Side-chain changes in a nanobody designed against a DUF3006 domain-containing protein

A binder at this site must cover a surface of mixed chemistry, where aliphatic side chains lie among histidine, asparagine, serine and acidic residues on strands, loops and a bit of helix. Burying the nonpolar groups is favorable, but any polar group buried with them needs a partner to replace the water it loses. The target is a DUF3006 domain-containing protein from Alkalicoccobacillus, possibly one domain of a longer chain, and the binder is a 122-residue nanobody. No structure or outcome here was measured; all are computational predictions.

Target sequence: MKKAVLDRFEDHDLAVLLIGENEKEYNVSRSILPKEVKEGSHLFVKLENDIVHSVTLDEEATKATENRIHNKMDKLREMKKMKRRSK

Starting nanobody: QVQLQESGGGLVQAGGSLRLSCAASGTTLEILIVGWYRQAPGKERELVASIFPDGNAKYADSVKGRFTISRDNAKNTVYLQMNSLKPEDTAVYYCAVGQSPSYRSERYYPYWGQGTQVTVSS

In silico complex, binder last:
Amino acid sequence: MKKAVLDRFEDHDLAVLLIGENEKEYNVSRSILPKEVKEGSHLFVKLENDIVHSVTLDEEATKATENRIHNKMDKLREMKKMKRRSK
Amino acid sequence: QVQLQESGGGLVQAGGSLRLSCAASGTTLEILIVGWYRQAPGKERELVASIFPDGNAKYADSVKGRFTISRDNAKNTVYLQMNSLKPEDTAVYYCAVGQSPSYRSERYYPYWGQGTQVTVSS
């Protein structure tokens, strides 16, 4: 299994995956993707002879990314509240 | 192991028709981009038709309206129906499969058939 990221959805029921450290692009059928995927989802792929045969969601890596974004937004909200307290 | 076998080539008079078949084993054509390429003597291979997982097709301008690509998922086979054949359609025809974003470039297809000869006499 190799690590991948869902980069974007394309026409013809395709999704573009970035696979491996070189982030090589592969057009896979949407039908082999887990239902809950979105752009930026972290994935595990079975890649053999330059063809992706199966895809699963890397839930731990996807949650870690979401938590970093959430924590950044919380810090921005706290900074705005502090500015409003002037007086 | 992925294998592709073309069939259906032969000799035909101009204006005639042929149907090429590309049968696959070791993979499922429904989830792949499948292309038909042809190579005439002394020329580079050119993409003739493509079929995508959603069933949509694209064609080279030189064959548009005359050729039809289709897929039978139950038989794991892709077809190229060639109508109104011209002598300039004479070539070896190859099927190829892959998942490359550059589906028009032959270098991005890891699997190819052996080819089937189509000869159109005037």
């Amino acid at each position: 299994m190799k690590k991948a990221v869902l980069d974007r959805f394309e026409d013809h029921d395709l999704a573009v995956l970035l696979i491996g450290e070189n982030e090589k692009e592969y057009n896979v059928s949407r039908s082999i993707l887990p239902k809950e995927v979105k752009e930026g989802s972290h994935l595990f792929v079975k890649l053999e002879n330059d063809i992706v045969h199966s895809v699963t969601l890397d839930e731990e890596a996807t949650k870690a990314t979401e938590n970093r974004i959430h924590n950044k937004m919380d810090k921005l909200r706290e900074m705005k509240k502090m500015k409003r307290r002037s007086k | 192991q992925v294998q592709l076998q073309e069939s259906g080539g032969g000799l035909v008079q101009a204006g005639g028709s042929l149907r090429l078949s590309c049968a696959a084993s070791g993979t499922t054509l429904e989830i792949l981009i499948v292309g038909w390429y042809r190579q005439a003597p002394g020329k580079e291979r050119e993409l003739v038709a493509s079929i995508f997982p959603d069933g949509n097709a694209k064609y080279a301008d030189s064959v548009k309206g005359r050729f039809t690509i289709s897929r039978d998922n139950a038989k794991n086979t892709v077809y190229l129906q060639m109508n109104s054949l011209k002598p300039e359609d004479t070539a070896v025809y190859y099927c190829a499969v892959g998942q490359s974003p550059s589906y028009r470039s032959e270098r991005y297809y890891p699997y190819w058939g052996q080819g089937t000869q189509v000869t159109v006499s005037s």

Residues are numbered sequentially along each chain, without an antibody numbering scheme. Every change is made in the nanobody, and each variant is built from and compared with the incumbent, the best design up to that point.

Changing proline 53 to asparagine in CDR2 is predicted to weaken binding. Pro53 rests against Leu14 and Ser29 of the target, whereas the asparagine variant has no reliably modelled binding position. Proline offers a compact nonpolar surface and restrains its own backbone, and a flexible amide probably replaces neither property. The starting design remains the incumbent.

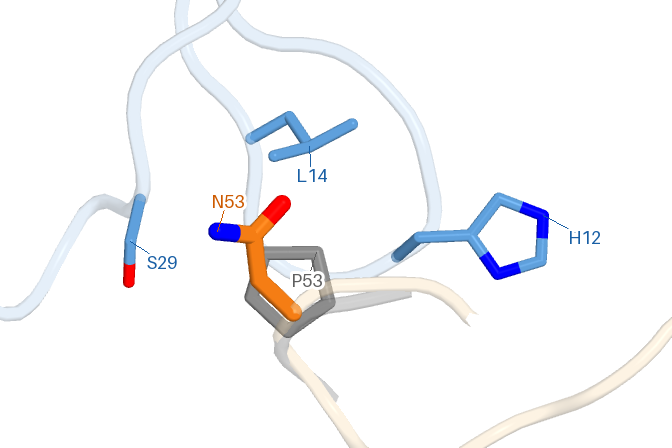
Proline 53 to asparagine near target His12, Leu14 and Ser29, with the old side chain in gray, the new one in orange and target residues in blue. The close-ups each come from a single predicted structure, whose polar contacts are dashed; the discussion ignores those that don't recur across predictions.

With isoleucine 33 changed to tyrosine in CDR1, the variant underperforms in silico. Ile33 only grazes the target's Leu14 and Asn27, and with tyrosine the placement of the nanobody becomes uncertain. A larger residue might be expected to close such a gap, but the space may be too small or wrongly shaped for a rigid ring. Isoleucine stays.

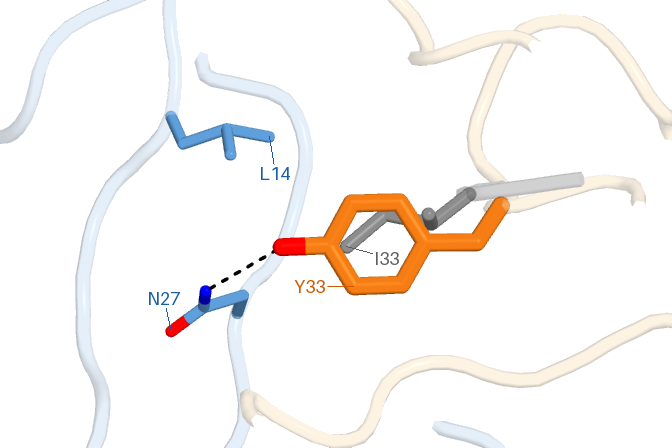
Isoleucine 33 to tyrosine, with target Leu14 and Asn27.

In CDR3, glutamine 99 to serine is predicted to weaken binding. Gln99 pairs its backbone with that of target Asn27, lies against Asn27, Ile51 and Val52, and hydrogen bonds through its side chain to the backbone of target Val52. The serine variant yields no dependable complex and is set aside. Serine could in principle keep the backbone pairing, but is probably too short for the other contacts.

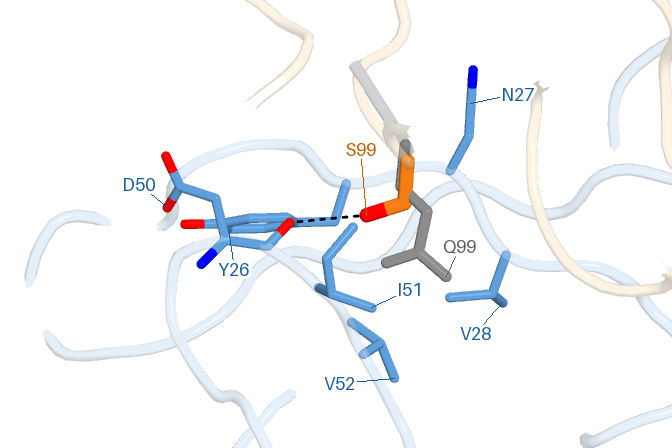
Glutamine 99 to serine, with target residues including Asn27, Ile51 and Val52.

The variant carrying aspartate 54 to leucine, in CDR2, underperforms the incumbent in silico. Asp54 sits against the target's His12 and forms a hydrogen bond with it; with leucine, the docking is unresolved. Leucine branches at the same point as aspartate but cannot accept a hydrogen bond, which suggests that the polar tip matters. Aspartate is retained.

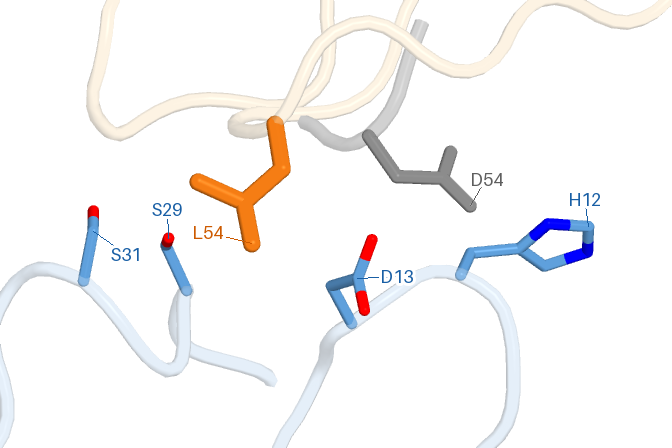
Aspartate 54 to leucine, with target His12, Asp13, Ser29 and Ser31.

Tyrosine 111 to asparagine, in CDR3, leaves predicted binding about the same. Tyr111 hydrogen bonds to target Asn49 and covers both Asn49 and Ile51. The smaller Asn111 only brushes these residues, and the nanobody's Pro110 also loses its contact with Ile51. That these losses cost so little suggests that this edge of the interface contributes modestly. Without a gain, the incumbent keeps its tyrosine.

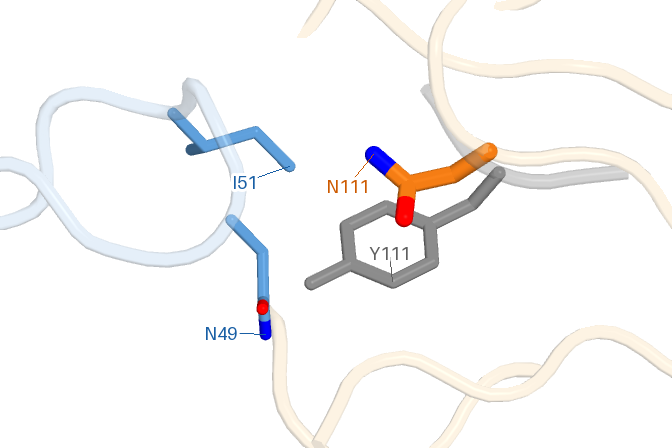
Tyrosine 111 to asparagine, with target Asn49 and Ile51.

Weaker binding is predicted for glutamine 99 to asparagine. The amide survives, one methylene closer to the main chain, yet the modelled complex becomes unreliable. Gln99 reaches the backbone of target Val52 while lying along Ile51, and the shorter residue plausibly cannot do both. As with serine, polarity without the right length appears insufficient, and the change is dropped.

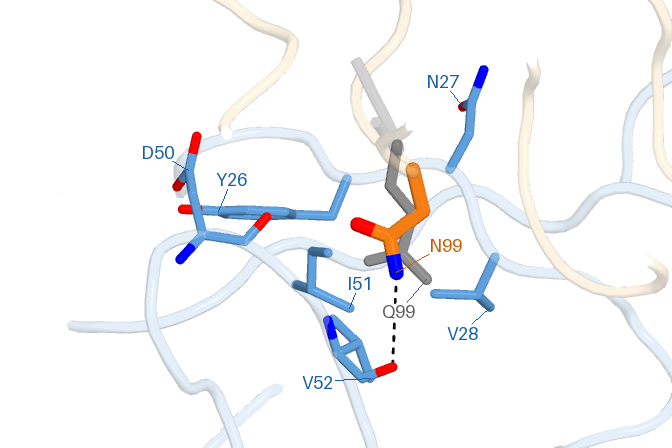
Glutamine 99 to asparagine, with target residues including Asn27, Ile51 and Val52.

Replacing aspartate 54 with phenylalanine gives a variant that underperforms in silico. An aromatic ring can stack on histidine, but no settled arrangement with the target's His12 emerges. Phenylalanine, like leucine, gives up the hydrogen bond made by Asp54, so both results are consistent with a need for a small polar partner here. The incumbent is unchanged.

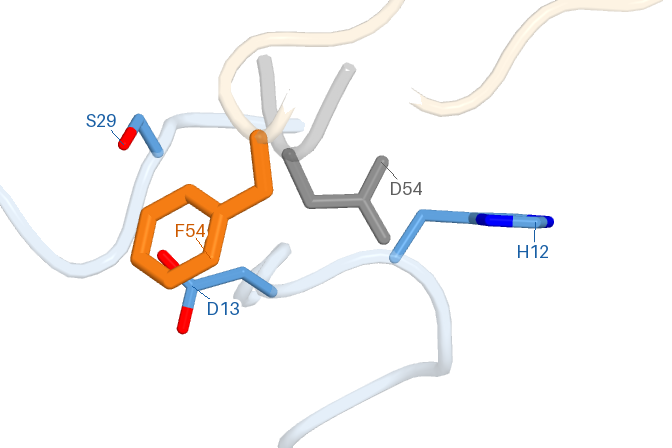
Aspartate 54 to phenylalanine, with target His12, Asp13 and Ser29.

Phenylalanine 52 to aspartate, also in CDR2, is predicted to weaken binding. The ring of Phe52 leans on target His12, and the aspartate variant cannot be placed on the target with confidence. Although a carboxylate suits that histidine from position 54, position 52 seems to call for a broad nonpolar face. Phenylalanine is kept.

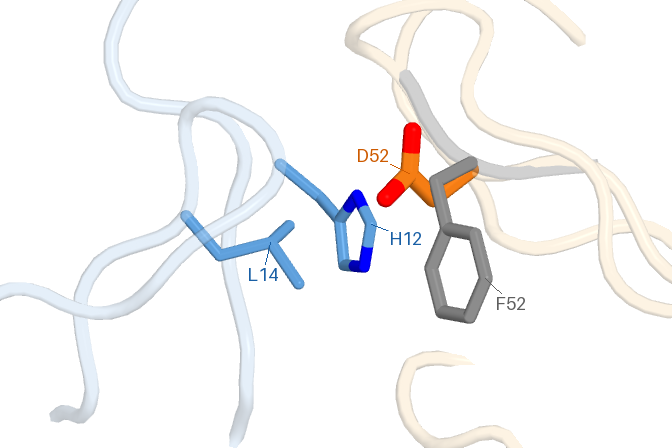
Phenylalanine 52 to aspartate near target His12 and Leu14, with the variant laid onto the earlier design's pose.

When proline 101 in CDR3 is changed to phenylalanine, the design underperforms in silico. Pro101 touches the target's Glu25, while the variant has no clear binding geometry. A bulky hydrophobic ring is an unpromising neighbor for a carboxylate, and removing proline may also alter the loop's shape. The result does not separate these explanations, and proline stays.

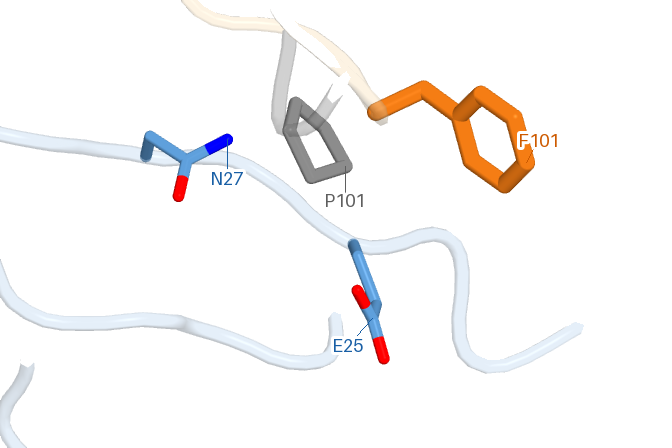
Proline 101 to phenylalanine, with target Glu25 and Asn27.

Phenylalanine 52 to tryptophan is predicted to weaken binding. Tryptophan is aromatic too, but the contact that Phe52 makes with target His12 gives way to an uncertain complex. Aromatic character alone therefore seems inadequate, and the larger indole may not fit where the phenyl ring does. The change is not adopted.

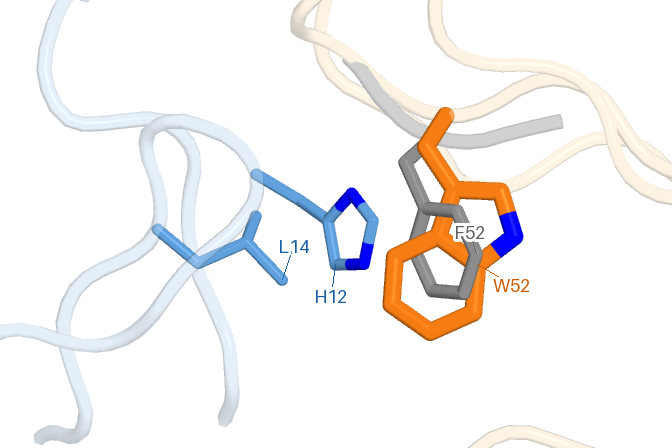
Phenylalanine 52 to tryptophan, with target His12 and Leu14.

A variant with glutamine 99 changed to tyrosine underperforms in silico. Tyrosine has length and a hydrogen-bonding tip, yet no trustworthy model shows it taking over the contacts of Gln99 with target Asn27, Ile51 and Val52. Together with serine and asparagine, this points to a site that suits a slender, flexible side chain of glutamine's reach. Gln99 remains.

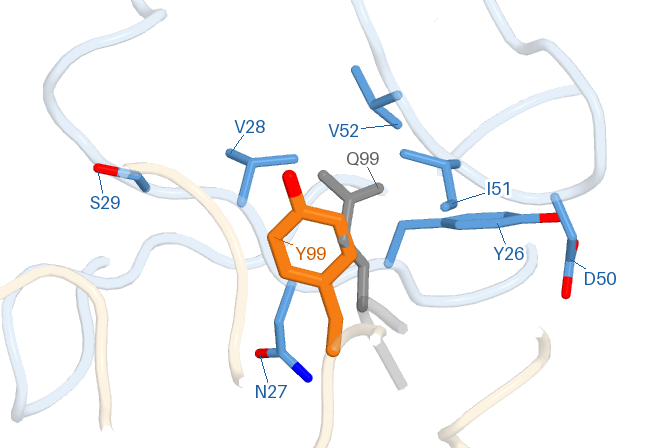
Glutamine 99 to tyrosine, with target residues including Asn27, Ile51 and Val52.

For phenylalanine 52 to proline, the prediction is weaker binding. The ring that meets target His12 is removed, and the nanobody's position becomes ill defined. Proline probably cannot reach as far, and it also removes a backbone NH and constrains the chain just ahead of the nanobody's Pro53. This variant is discarded.

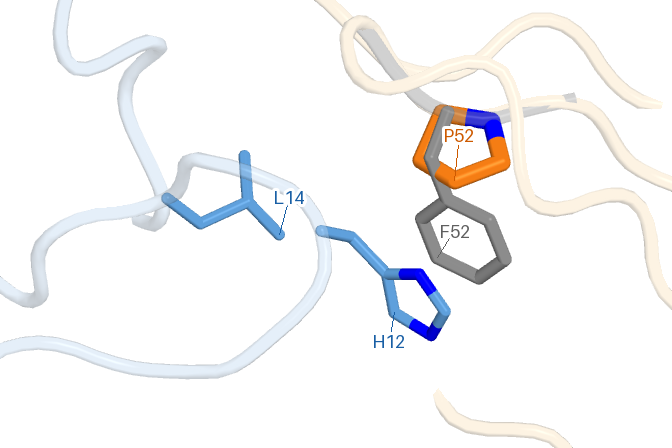
Phenylalanine 52 to proline near target His12 and Leu14, with the variant superposed on the earlier design's pose.

Changing phenylalanine 52 to valine produces a design that underperforms in silico. Valine is nonpolar, but it is short and has no flat face to offer target His12, and the resulting complex is doubtful. Since aspartate, tryptophan, proline and valine all fall short, the likely requirement is a ring of about phenylalanine's size and shape. The starting design is still the incumbent.

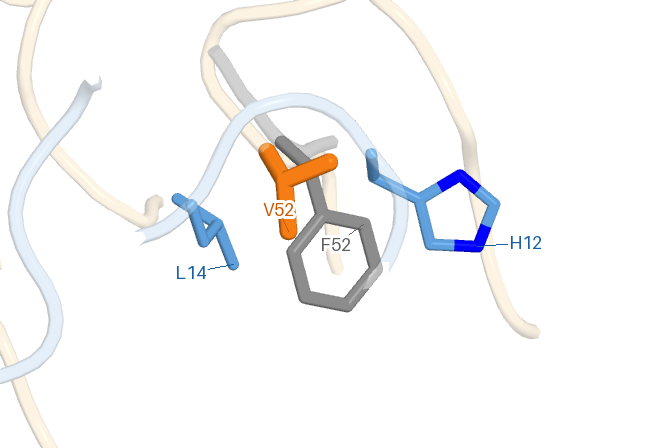
Phenylalanine 52 to valine, with target His12 and Leu14.

In CDR1, isoleucine 31 to asparagine is predicted to weaken binding. The nanobody's Ile31 nestles against target Ser29 and the helical target residue Ile32, whereas the asparagine variant finds no convincing placement. An amide is costly to strip of water and is probably a poor partner for the target's isoleucine. The change is not carried forward.

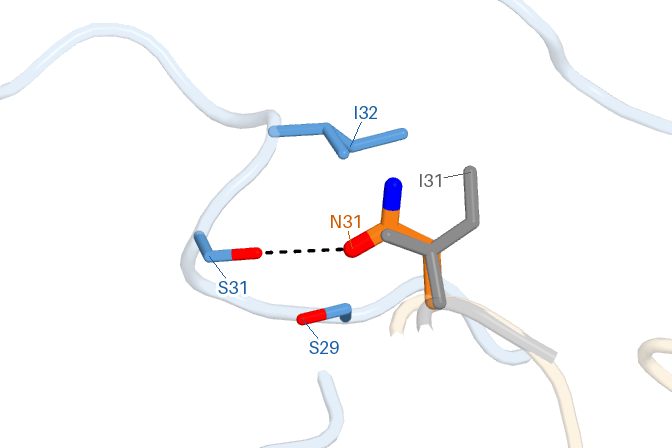
Isoleucine 31 to asparagine, with target Ser29, Ser31 and Ile32.

Serine 102 to aspartate, in CDR3, outperforms the incumbent in silico. Neither residue keeps a consistent contact with the target, so the contacts do not explain the gain. An effect on loop conformation or on longer-range electrostatics is possible but unproven. The Asp102 variant becomes the incumbent.

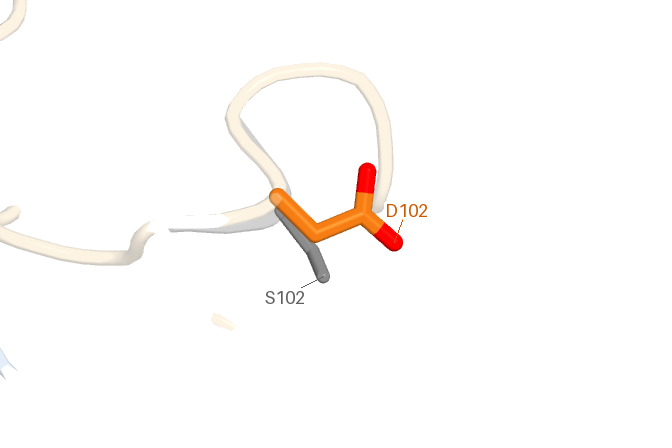
Serine 102 to aspartate, with no target residue near enough to be drawn.

On this background, isoleucine 31 to valine is predicted to strengthen binding. Val31 keeps the contacts that isoleucine made with target Ser29 and Ile32, while elsewhere the nanobody's Pro101 loses touch with target Glu25. Valine preserves the branched nonpolar character that asparagine lacked, and being one carbon smaller it may seat more easily, although no new contact accounts for the improvement. The incumbent now carries Val31 and Asp102.

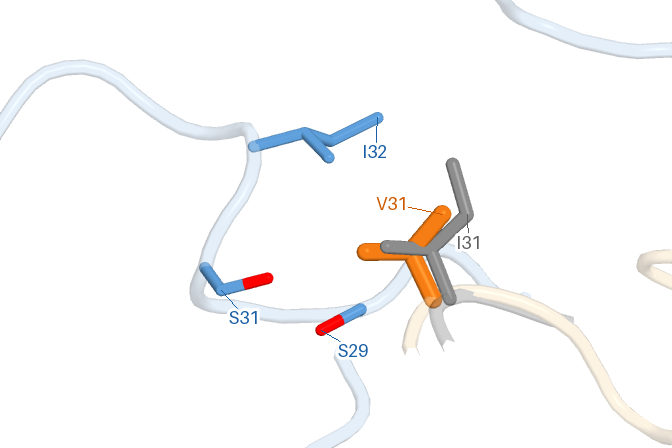
Isoleucine 31 to valine, with target Ser29, Ser31 and Ile32.

With serine 100 changed to glycine in CDR3, the variant outperforms the incumbent in silico by a wide margin. Both residues hydrogen bond to target Asn27 through their backbone, so no added contact explains the result. Glycine permits backbone angles that are unfavorable for serine, and it may let the loop settle more comfortably next to the nanobody's Gln99. Gly100 joins Val31 and Asp102 in the incumbent.

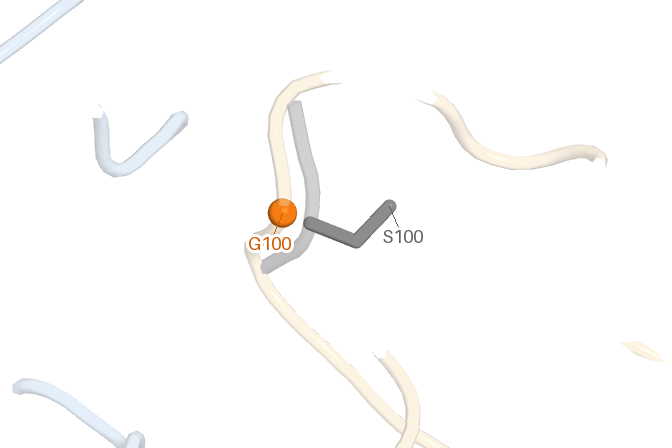
Serine 100 to glycine, shown without any target residue because none is close enough to draw.

Asparagine 56 to serine, in CDR2, makes no appreciable difference to predicted binding. Asn56 lies against target His12, and Ser56 instead hydrogen bonds to it, but the nanobody's Asp54 loses its own hydrogen bond to that histidine. One interaction appears to be traded for another, so the incumbent keeps Asn56.

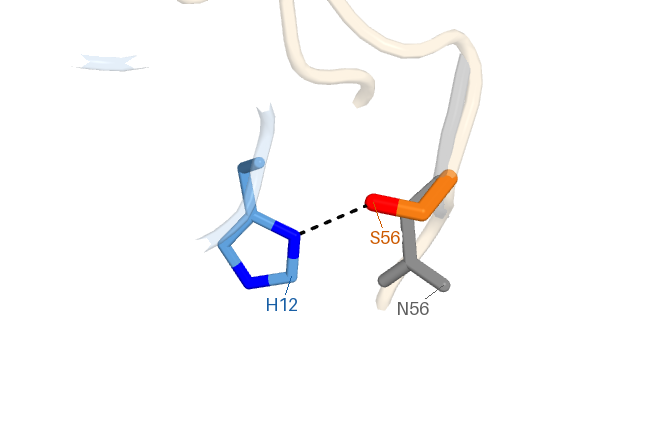
Asparagine 56 to serine, with target His12.

The best design overall combines isoleucine 31 to valine, serine 100 to glycine and serine 102 to aspartate. It far outperforms the starting design in silico, and its interface is predicted with confidence.

Final nanobody: QVQLQESGGGLVQAGGSLRLSCAASGTTLEVLIVGWYRQAPGKERELVASIFPDGNAKYADSVKGRFTISRDNAKNTVYLQMNSLKPEDTAVYYCAVGQGPDYRSERYYPYWGQGTQVTVSS

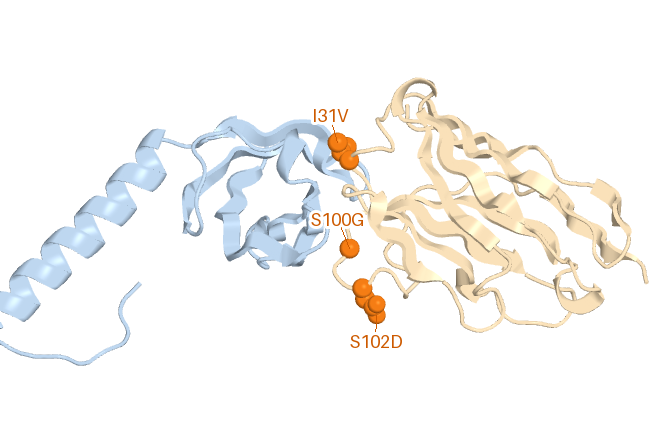
The final complex, with the target in pale blue, the nanobody in pale orange and the side chains that differ from the start as orange spheres.

The predictions favor a binder that surrounds target His12 with CDR2 and meets the strand at target Asn27 with CDR3. In CDR2, they favor the phenyl ring of Phe52 against His12, the compact Pro53 against target Leu14 and Ser29, and the carboxylate of Asp54. In the final model, Asp54 also pairs its backbone with that of His12 and touches target Asp13. Either asparagine or serine serves at position 56. In CDR3, glutamine at position 99 is preferred for reaching past target Ile51 to the backbone of target Val52, followed by glycine at 100, proline at 101 and, for reasons the contacts leave open, aspartate at 102. In CDR1, a small branched nonpolar residue at position 31 suits target Ile32. The nanobody's Leu32 and Pro110 meet target Ile51 but were not varied, and Tyr111 can give way to asparagine at little predicted cost.

The same predictions disfavor a polar amide at nanobody position 31 or 53, hydrophobic replacements at 54, shorter or bulkier residues at 52 and 99, and aromatic rings at 33 and 101. On this surface they reward keeping the closely fitted side chains and making small adjustments beside them.